# Fitting a helical minibinder to a CBS-domain protein

A methionine stands out from a helix of the target, where two helices of the starting binder meet on it. Around it lies a stretch of nonpolar side chains bordered by charged ones. The target is a putative signal-transduction protein with CBS domains from Maricaulis, and the binder has 78 residues.

Target sequence: MIVDAILRSKGRDVITIREMATLEEAARLLDSHAIGALLVEDGAGRPIAVLSERDLVREMALHGAACLQRPVAQALTQAFVVAGRDIQLNALMVLMTERRVRHVPILEGEQLLGIISIGDVVKAKIADMEAETAALQAYIRS

Starting binder: HDRLRKIIDAANRLLRGARRILEYLEDGDSSDAKYFYNKEKDEFKDFLRENAKKFSGDKKDLVKFVLFLLEDDDIDIH

The two are predicted to dock like this:
């Protein structure tokens, strides 16, 4: 499965944050773990959103440094879009494009398997097409 | 074989541009990288728009996806 290959290469650890935590806490987690997105959980531990570095920058632009004291819940603006483990690469590309999301959590049942970013998908698709093109070029040369 | 070569050439141009943009986004702290990104990004967007109807299937989906990656102010917070 393409999802398994992507998650294996980037790691499966997902860092979570509670919706009532501050944006300052979110920023520290993003930086300390060197990641671009966090999974946001409600008070019951249910995943409800993705918070990204882009969301933090937007909050800084709107509210200045005071945004750092605000809860994560107040920075969430996008629909929560998830996909299953068996999603195909092209379907994931289309999903991200049509729903205008740059991170997609991957769930199998209630189990979170990881988060895939738009960059992960671009990299995987380029690699696939480069391999296909190289094989066709080799065939033509023969 | 001539039609196949043209398809391969177009695909390679699309992929080279996309890979260069991705590599810049992953390693964009240098002044040389920032200069290259600013120039290459605009030229690549023009190429995609001018040639979008020439791509079909998976390549057309990739074109749309790369344009989404590169569009609007949201891209500026790489």
């Amino acid at each position: 499965m393409i999802v398994d290959a992507i998650l294996r290469s980037k790691g499966r650890d997902v860092i979570t944050i509670r919706e009532m935590a501050t944006l300052e806490e979110a920023a520290r987690l993003l930086d300390s773990h060197a990641i671009g997105a966090l999974l946001v959980e409600d008070g019951a531990g249910r995943p409800i959103a993705v918070l990204s570095e882009r969301d933090l920058v937007r909050e800084m632009a709107l509210h200045g440094a005071a945004c750092l004291q605000r809860p994560v819940a107040q920075a969430l603006t996008q629909a929560f879009v998830v996909a299953g483990r068996d999603i195909q690469l092209n379907a994931l590309m289309v999903l991200m494009t049509e729903r205008r999301v740059r991170h997609v959590p991957i769930l199998e049942g209630e189990q979170l398997l990881g988060i895939i970013s738009i960059g992960d998908v671009v990299k995987a698709k380029i690699a696939d097409m480069e391999a296909e093109t190289a094989a066709l070029q080799a065939y033509i040369r023969s | 074989h001539d039609r196949l070569r043209k398809i391969i050439d177009a695909a390679n141009r699309l992929l080279r541009g996309a890979r260069r943009i991705l590599e810049y986004l992953e390693d964009g702290d240098s002044s040389d990288a920032k200069y290259f990104y600013n120039k290459e990004k605009d030229e690549f967007k023009d190429f995609l728009r001018e040639n979008a109807k020439k791509f079909s299937g998976d390549k057309k989906d990739l074109v749309k996806f790369v344009l989404f990656l590169l569009e609007d102010d949201d891209i500026d917070i790489h």

All structures and binding effects described here are computed, and none has been measured. Each variant is made from the current lead, the best design so far, and compared with it. Mutations always refer to the binder.

## Helices 1 and 3

The variant A18L/R19F/F65K ranks far lower than the starting design. It cannot be placed reliably on the target, so only the old contacts offer an explanation. In helix 1, binder A18 and R19 rest on target I126, and R19 forms a salt bridge with target E130. In helix 3, binder F65 sits among target M93, M96, I118, V121 and V122. Burying a charged lysine there is probably costly, but the other mutations may share the blame. The starting design remains the lead.

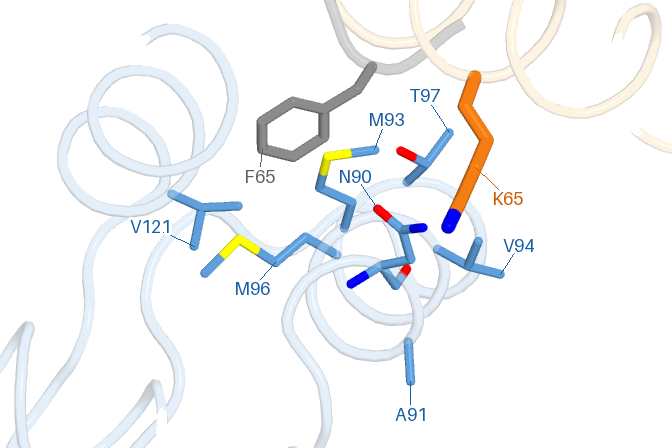
F65K laid onto the earlier pose near target M93, M96 and V121, with the old side chain gray, the new one orange and target residues blue. In every panel, a dashed line is a polar contact in that particular model; the text counts only contacts that most of the models share.

## The C-terminal loop

I77F leaves computed binding about the same. Binder I77 only grazes target R54, and the phenylalanine finds no lasting partner. Binder H1 gains a contact with target I140, to no evident benefit, and the mutation is not kept.

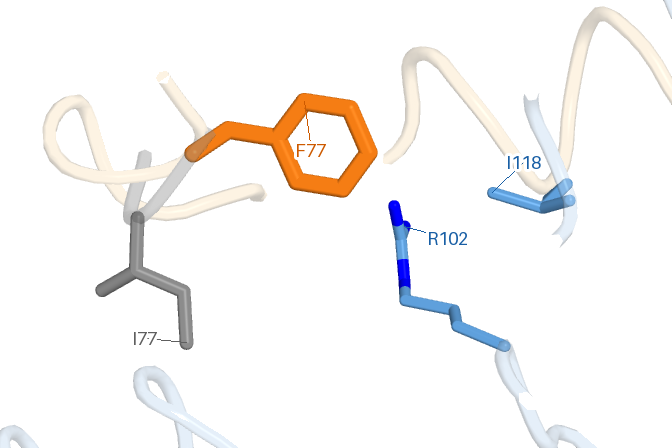
I77F near target R102 and I118, with the old binder laid onto the new pose.

I75F, in the same loop, ranks level with the lead and is also set aside. The isoleucine brushes target R54 and R102, whereas the ring makes no stable contact. Extra nonpolar surface seems to be of little use without a place to bury it.

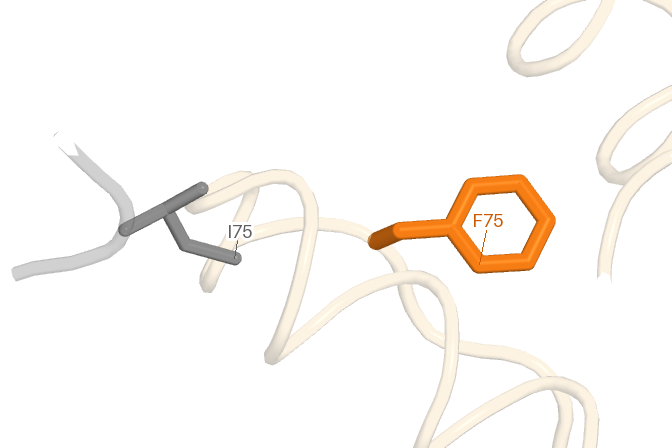
I75F with the old binder laid onto the new pose and no target residue close enough to draw.

E71N makes no clear difference to predicted binding. Binder E71 forms a salt bridge with target R100, while the neutral asparagine merely skims target R54 and R102. Ion pairs on flexible loops often contribute little because water competes for both charges, which may be the case here. The lead keeps E71.

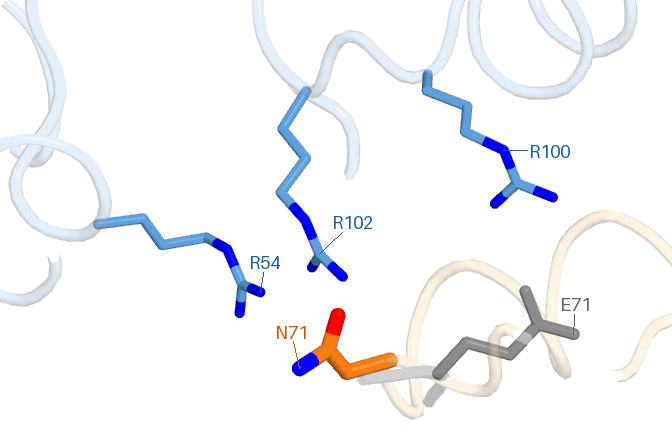
E71N with target R54, R100 and R102.

## The N-terminal half of helix 1

With A11L, computed binding goes up, and this variant becomes the current lead. The alanine just reaches target T133, and the longer leucine lightly touches target L136 as well. Elsewhere, binder D61 comes to rest on target V94. Leucine may fill some space at the edge of the interface, although such light contacts explain the gain only in part.

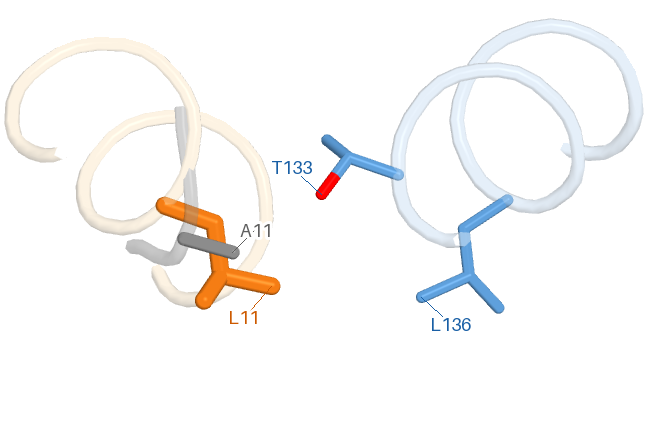
A11L beside target T133 and L136.

R5Q comes out even in the prediction and is not carried forward. A glancing contact with target I140 gives way to a hydrogen bond with target Q137, while binder L4 loses its contact with target Y139. The new hydrogen bond may simply replace one to water.

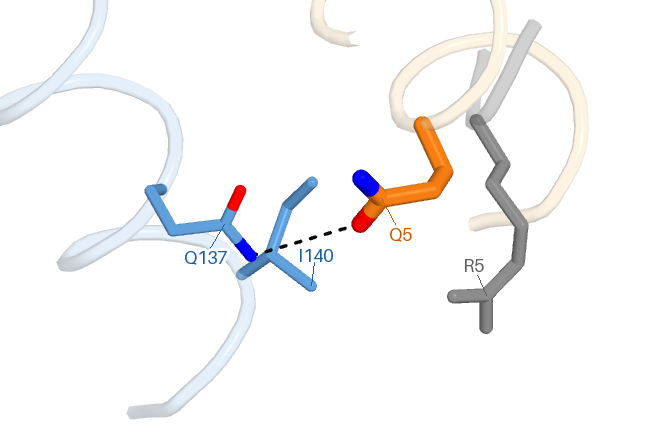
R5Q with target Q137 and I140.

N12L is expected to leave affinity essentially unchanged. Leucine settles against target T133 and Q137, which the asparagine hardly reaches. Both partners are polar, so closer packing perhaps brings little hydrophobic reward. The binder keeps N12.

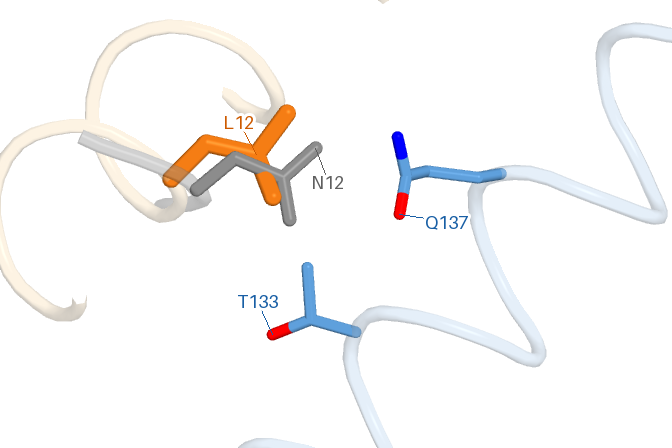
N12L beside target T133 and Q137.

I7L is predicted to strengthen binding and joins A11L in the lead. Neither side chain makes lasting contact with the target, and binder L69 even loses a backbone hydrogen bond to target R102, so the contacts do not explain the result. Leucine favors helices more than the β-branched isoleucine does, making an effect on the binder's own fold plausible.

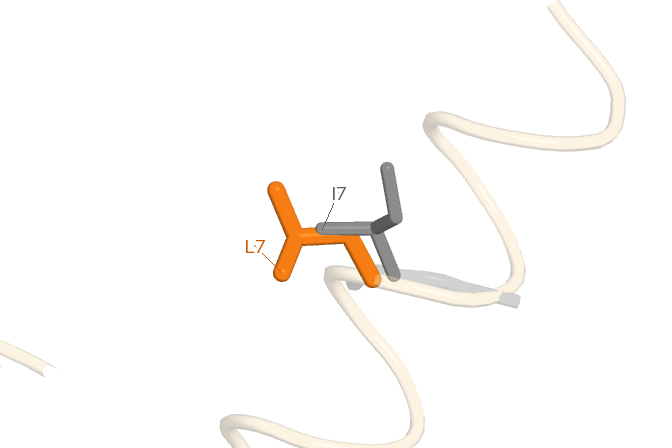
I7L, with no target residue near enough to show.

## The paired helices and their nonpolar bed

L11K/K59F/F68Y comes out behind in the prediction and is dropped. Lysine at binder position 11 retains only a faint touch on target T133, giving up those on M129 and L136. In helix 3, binder F59 still lies on target M129 but cannot form the lysine's salt bridge with target E132. Binder Y68 keeps much of the phenylalanine's packing, and trades a backbone hydrogen bond to target R102 for hydrogen bonds to the backbone of target R100 and V101. Any of these changes could account for the decline.

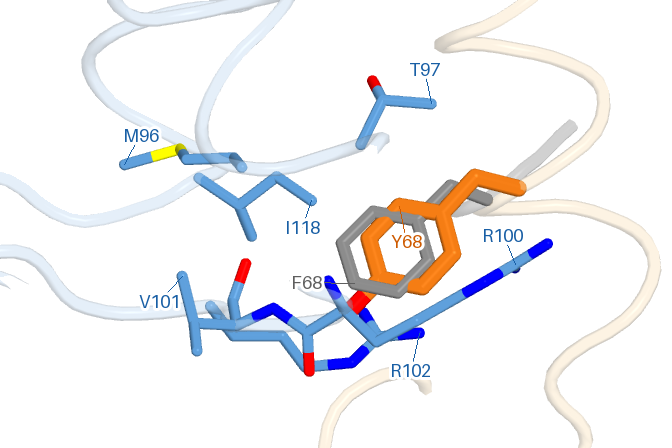
F68Y among target M96, T97, R100, V101, R102 and I118.

L22I, in helix 1, ranks about the same as the lead. The isoleucine holds on to target V122 and K123 but loses I126. New contacts appear elsewhere, including a salt bridge from binder D72 to target R54, and may offset the loss. Leucine stays.

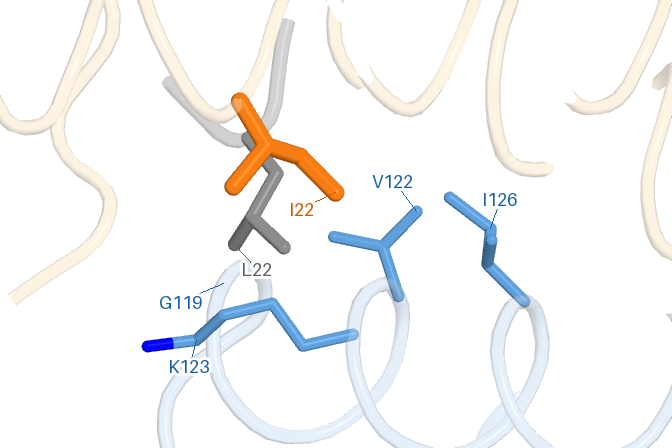
L22I with target G119, V122, K123 and I126.

With L11S/K64M/F65K, computed binding goes down sharply, and the lead is unchanged. No dependable bound structure emerges. In the lead, binder L11 makes only light contacts and binder K64 scarcely meets target T97, whereas binder F65 is surrounded by nonpolar side chains. Both variants containing F65K fare very badly, which points to a buried charge as the cause, though neither tests that mutation alone.

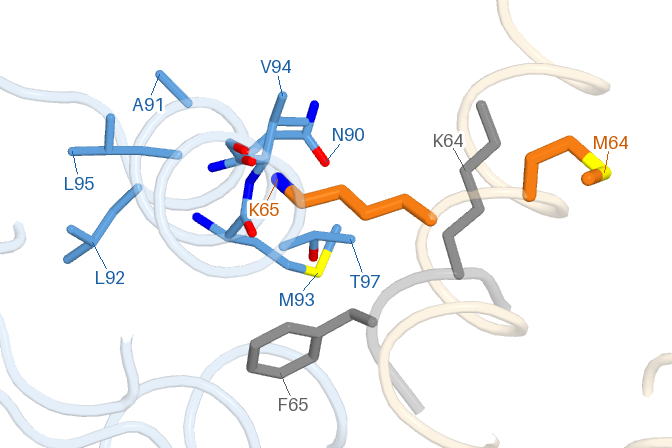
F65K and K64M laid onto the earlier pose near target N90, M93, V94 and T97.

L69N, in helix 3, is expected to reduce affinity greatly and is rejected. The leucine lies against target I118 and V122, while the asparagine reaches only I118. Its binder neighbor F68 also stops packing against target V101 and R102. The two side chains are similar in size, so the likely problem is a polar amide on a nonpolar surface, with the disturbance spreading to the adjacent ring.

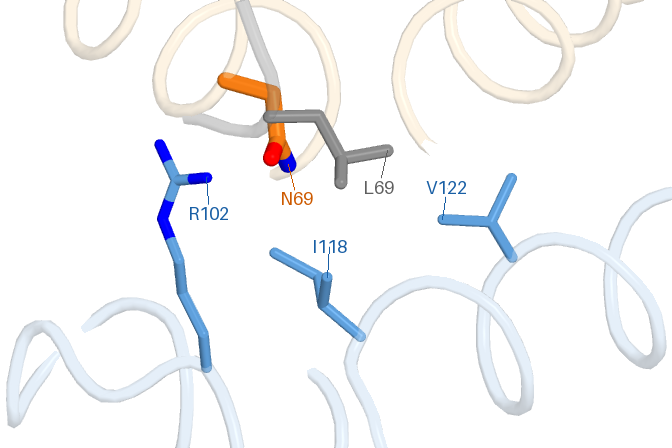
L69N beside target R102, I118 and V122.

A18E, in helix 1, has no appreciable effect on computed binding. Glutamate rests on target I126 as alanine does. Binder L14 and R19 gain packing, while binder L22 and L69 lose target V122 and binder E26 loses its salt bridge with target K123. These shifts appear to cancel, and the alanine is retained.

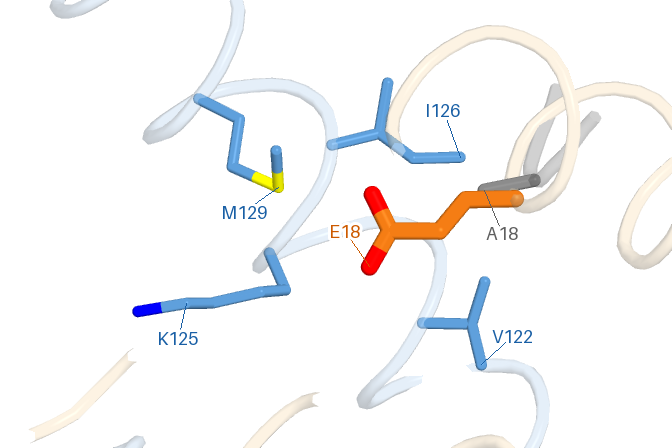
A18E with target V122, K125, I126 and M129.

## The loop after helix 1

D29G ranks higher and is added to the current lead. Neither residue has a steady partner on the target. Binder L69 regains its backbone hydrogen bond to target R102, but that bond also returns in L22I without benefit, so the contacts offer no clear explanation. Glycine can adopt backbone angles that other residues disfavor, and it may relieve strain in the loop.

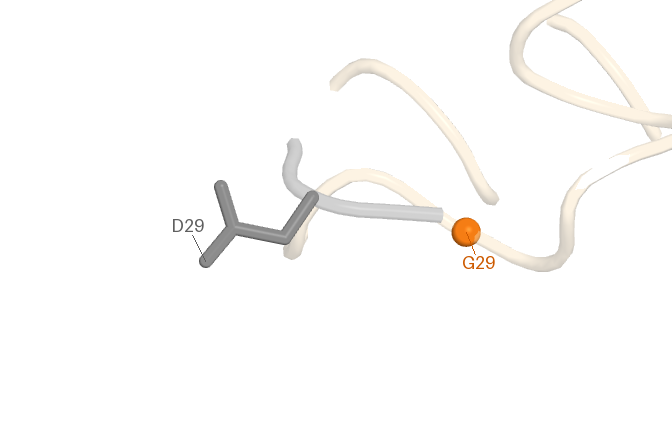
D29G with the old binder laid onto the new pose and no target residue within drawing range.

## The core and its margins

F68W is predicted to weaken binding severely, so the lead keeps F68. The phenylalanine fits among target M96, T97, R100, V101, R102 and I118. Tryptophan loses target V101 and R102, and the backbone hydrogen bonds from binder positions 68 and 69 to R102 both disappear. Binder F65 also loses target V121. The larger ring probably cannot fit without displacing this part of helix 3.

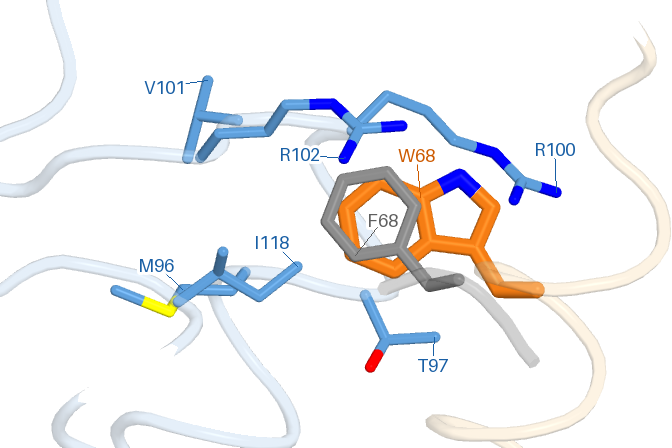
F68W among target M96, T97, R100, V101, R102 and I118.

L4A/D58E/L62F comes out ahead in the prediction, and all three mutations enter the lead. In helix 3, binder F62 keeps the leucine's contacts with target M93, K125 and M129 and extends to V122 and I126. Binder E58 preserves the salt bridge with target K125 and still rests on target N90, though without the aspartate's hydrogen bond. In helix 1, binder A4 largely withdraws from target I140. Fuller packing by the new ring is the most plausible source of the gain, but no variant isolates it.

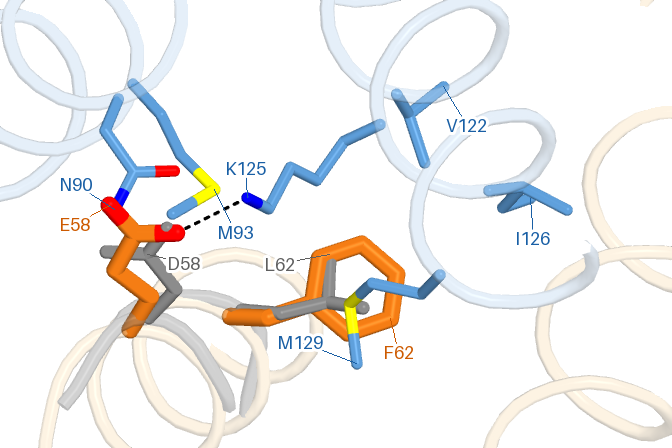
L62F and D58E with target N90, M93, V122, K125, I126 and M129.

L15F, in helix 1, ranks lower and is not adopted. The ring keeps the leucine's contacts with target M129 and E130 and adds T133, so no lost contact explains the decline. It may crowd the space around target M129, which binder K59 and F62 already touch.

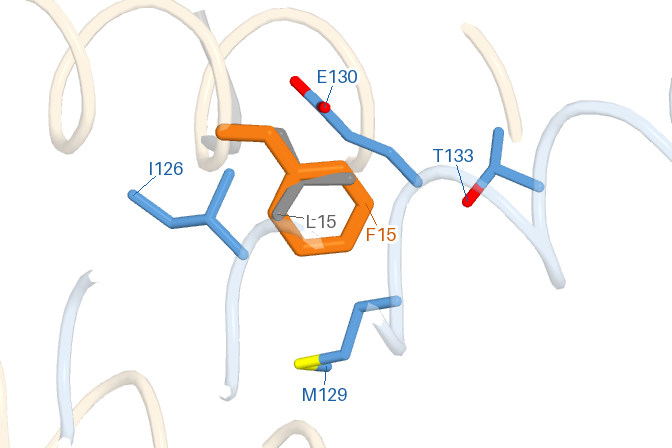
L15F beside target I126, M129, E130 and T133.

## The whole interface

The best design carries L4A/I7L/A11L/D29G/D58E/L62F. It ranks far higher than the starting binder, and its interface is predicted with confidence.

Final binder: HDRARKLIDALNRLLRGARRILEYLEDGGSSDAKYFYNKEKDEFKDFLRENAKKFSGEKKDFVKFVLFLLEDDDIDIH

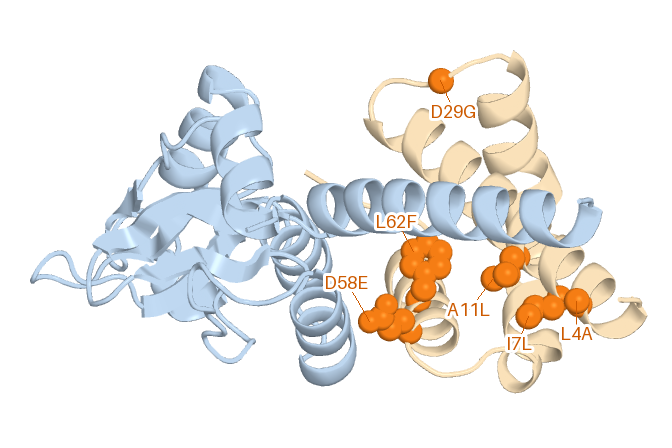
The final complex, with the target pale blue, the binder pale orange and side chains that differ from the start as orange spheres.

The predictions favor a binder with a closely fitted nonpolar face on helix 3. Phenylalanines at positions 62, 65 and 68 and leucine at 69 cover the target surface formed by M93, M96, I118, V122, I126 and M129. Helix 1 completes the cover with aliphatic side chains at positions 8, 11, 15 and 22. Away from the target, leucine at binder position 7 and glycine at 29 are favored, possibly because they support the fold.

Around this core, binder R19, E26, E58 and K59 pair with target E130, K123, K125 and E132, respectively. Not every salt bridge appears essential, since binder E71 can be replaced at no clear predicted cost.

The predictions argue against a polar residue such as asparagine at binder position 69 and, less directly, a charge at 65. They also disfavor enlarging 68 to tryptophan or 15 to phenylalanine, and show no reward for rings at 75 or 77. Added bulk seems to help only where the target has nonpolar surface left to cover and room to receive it.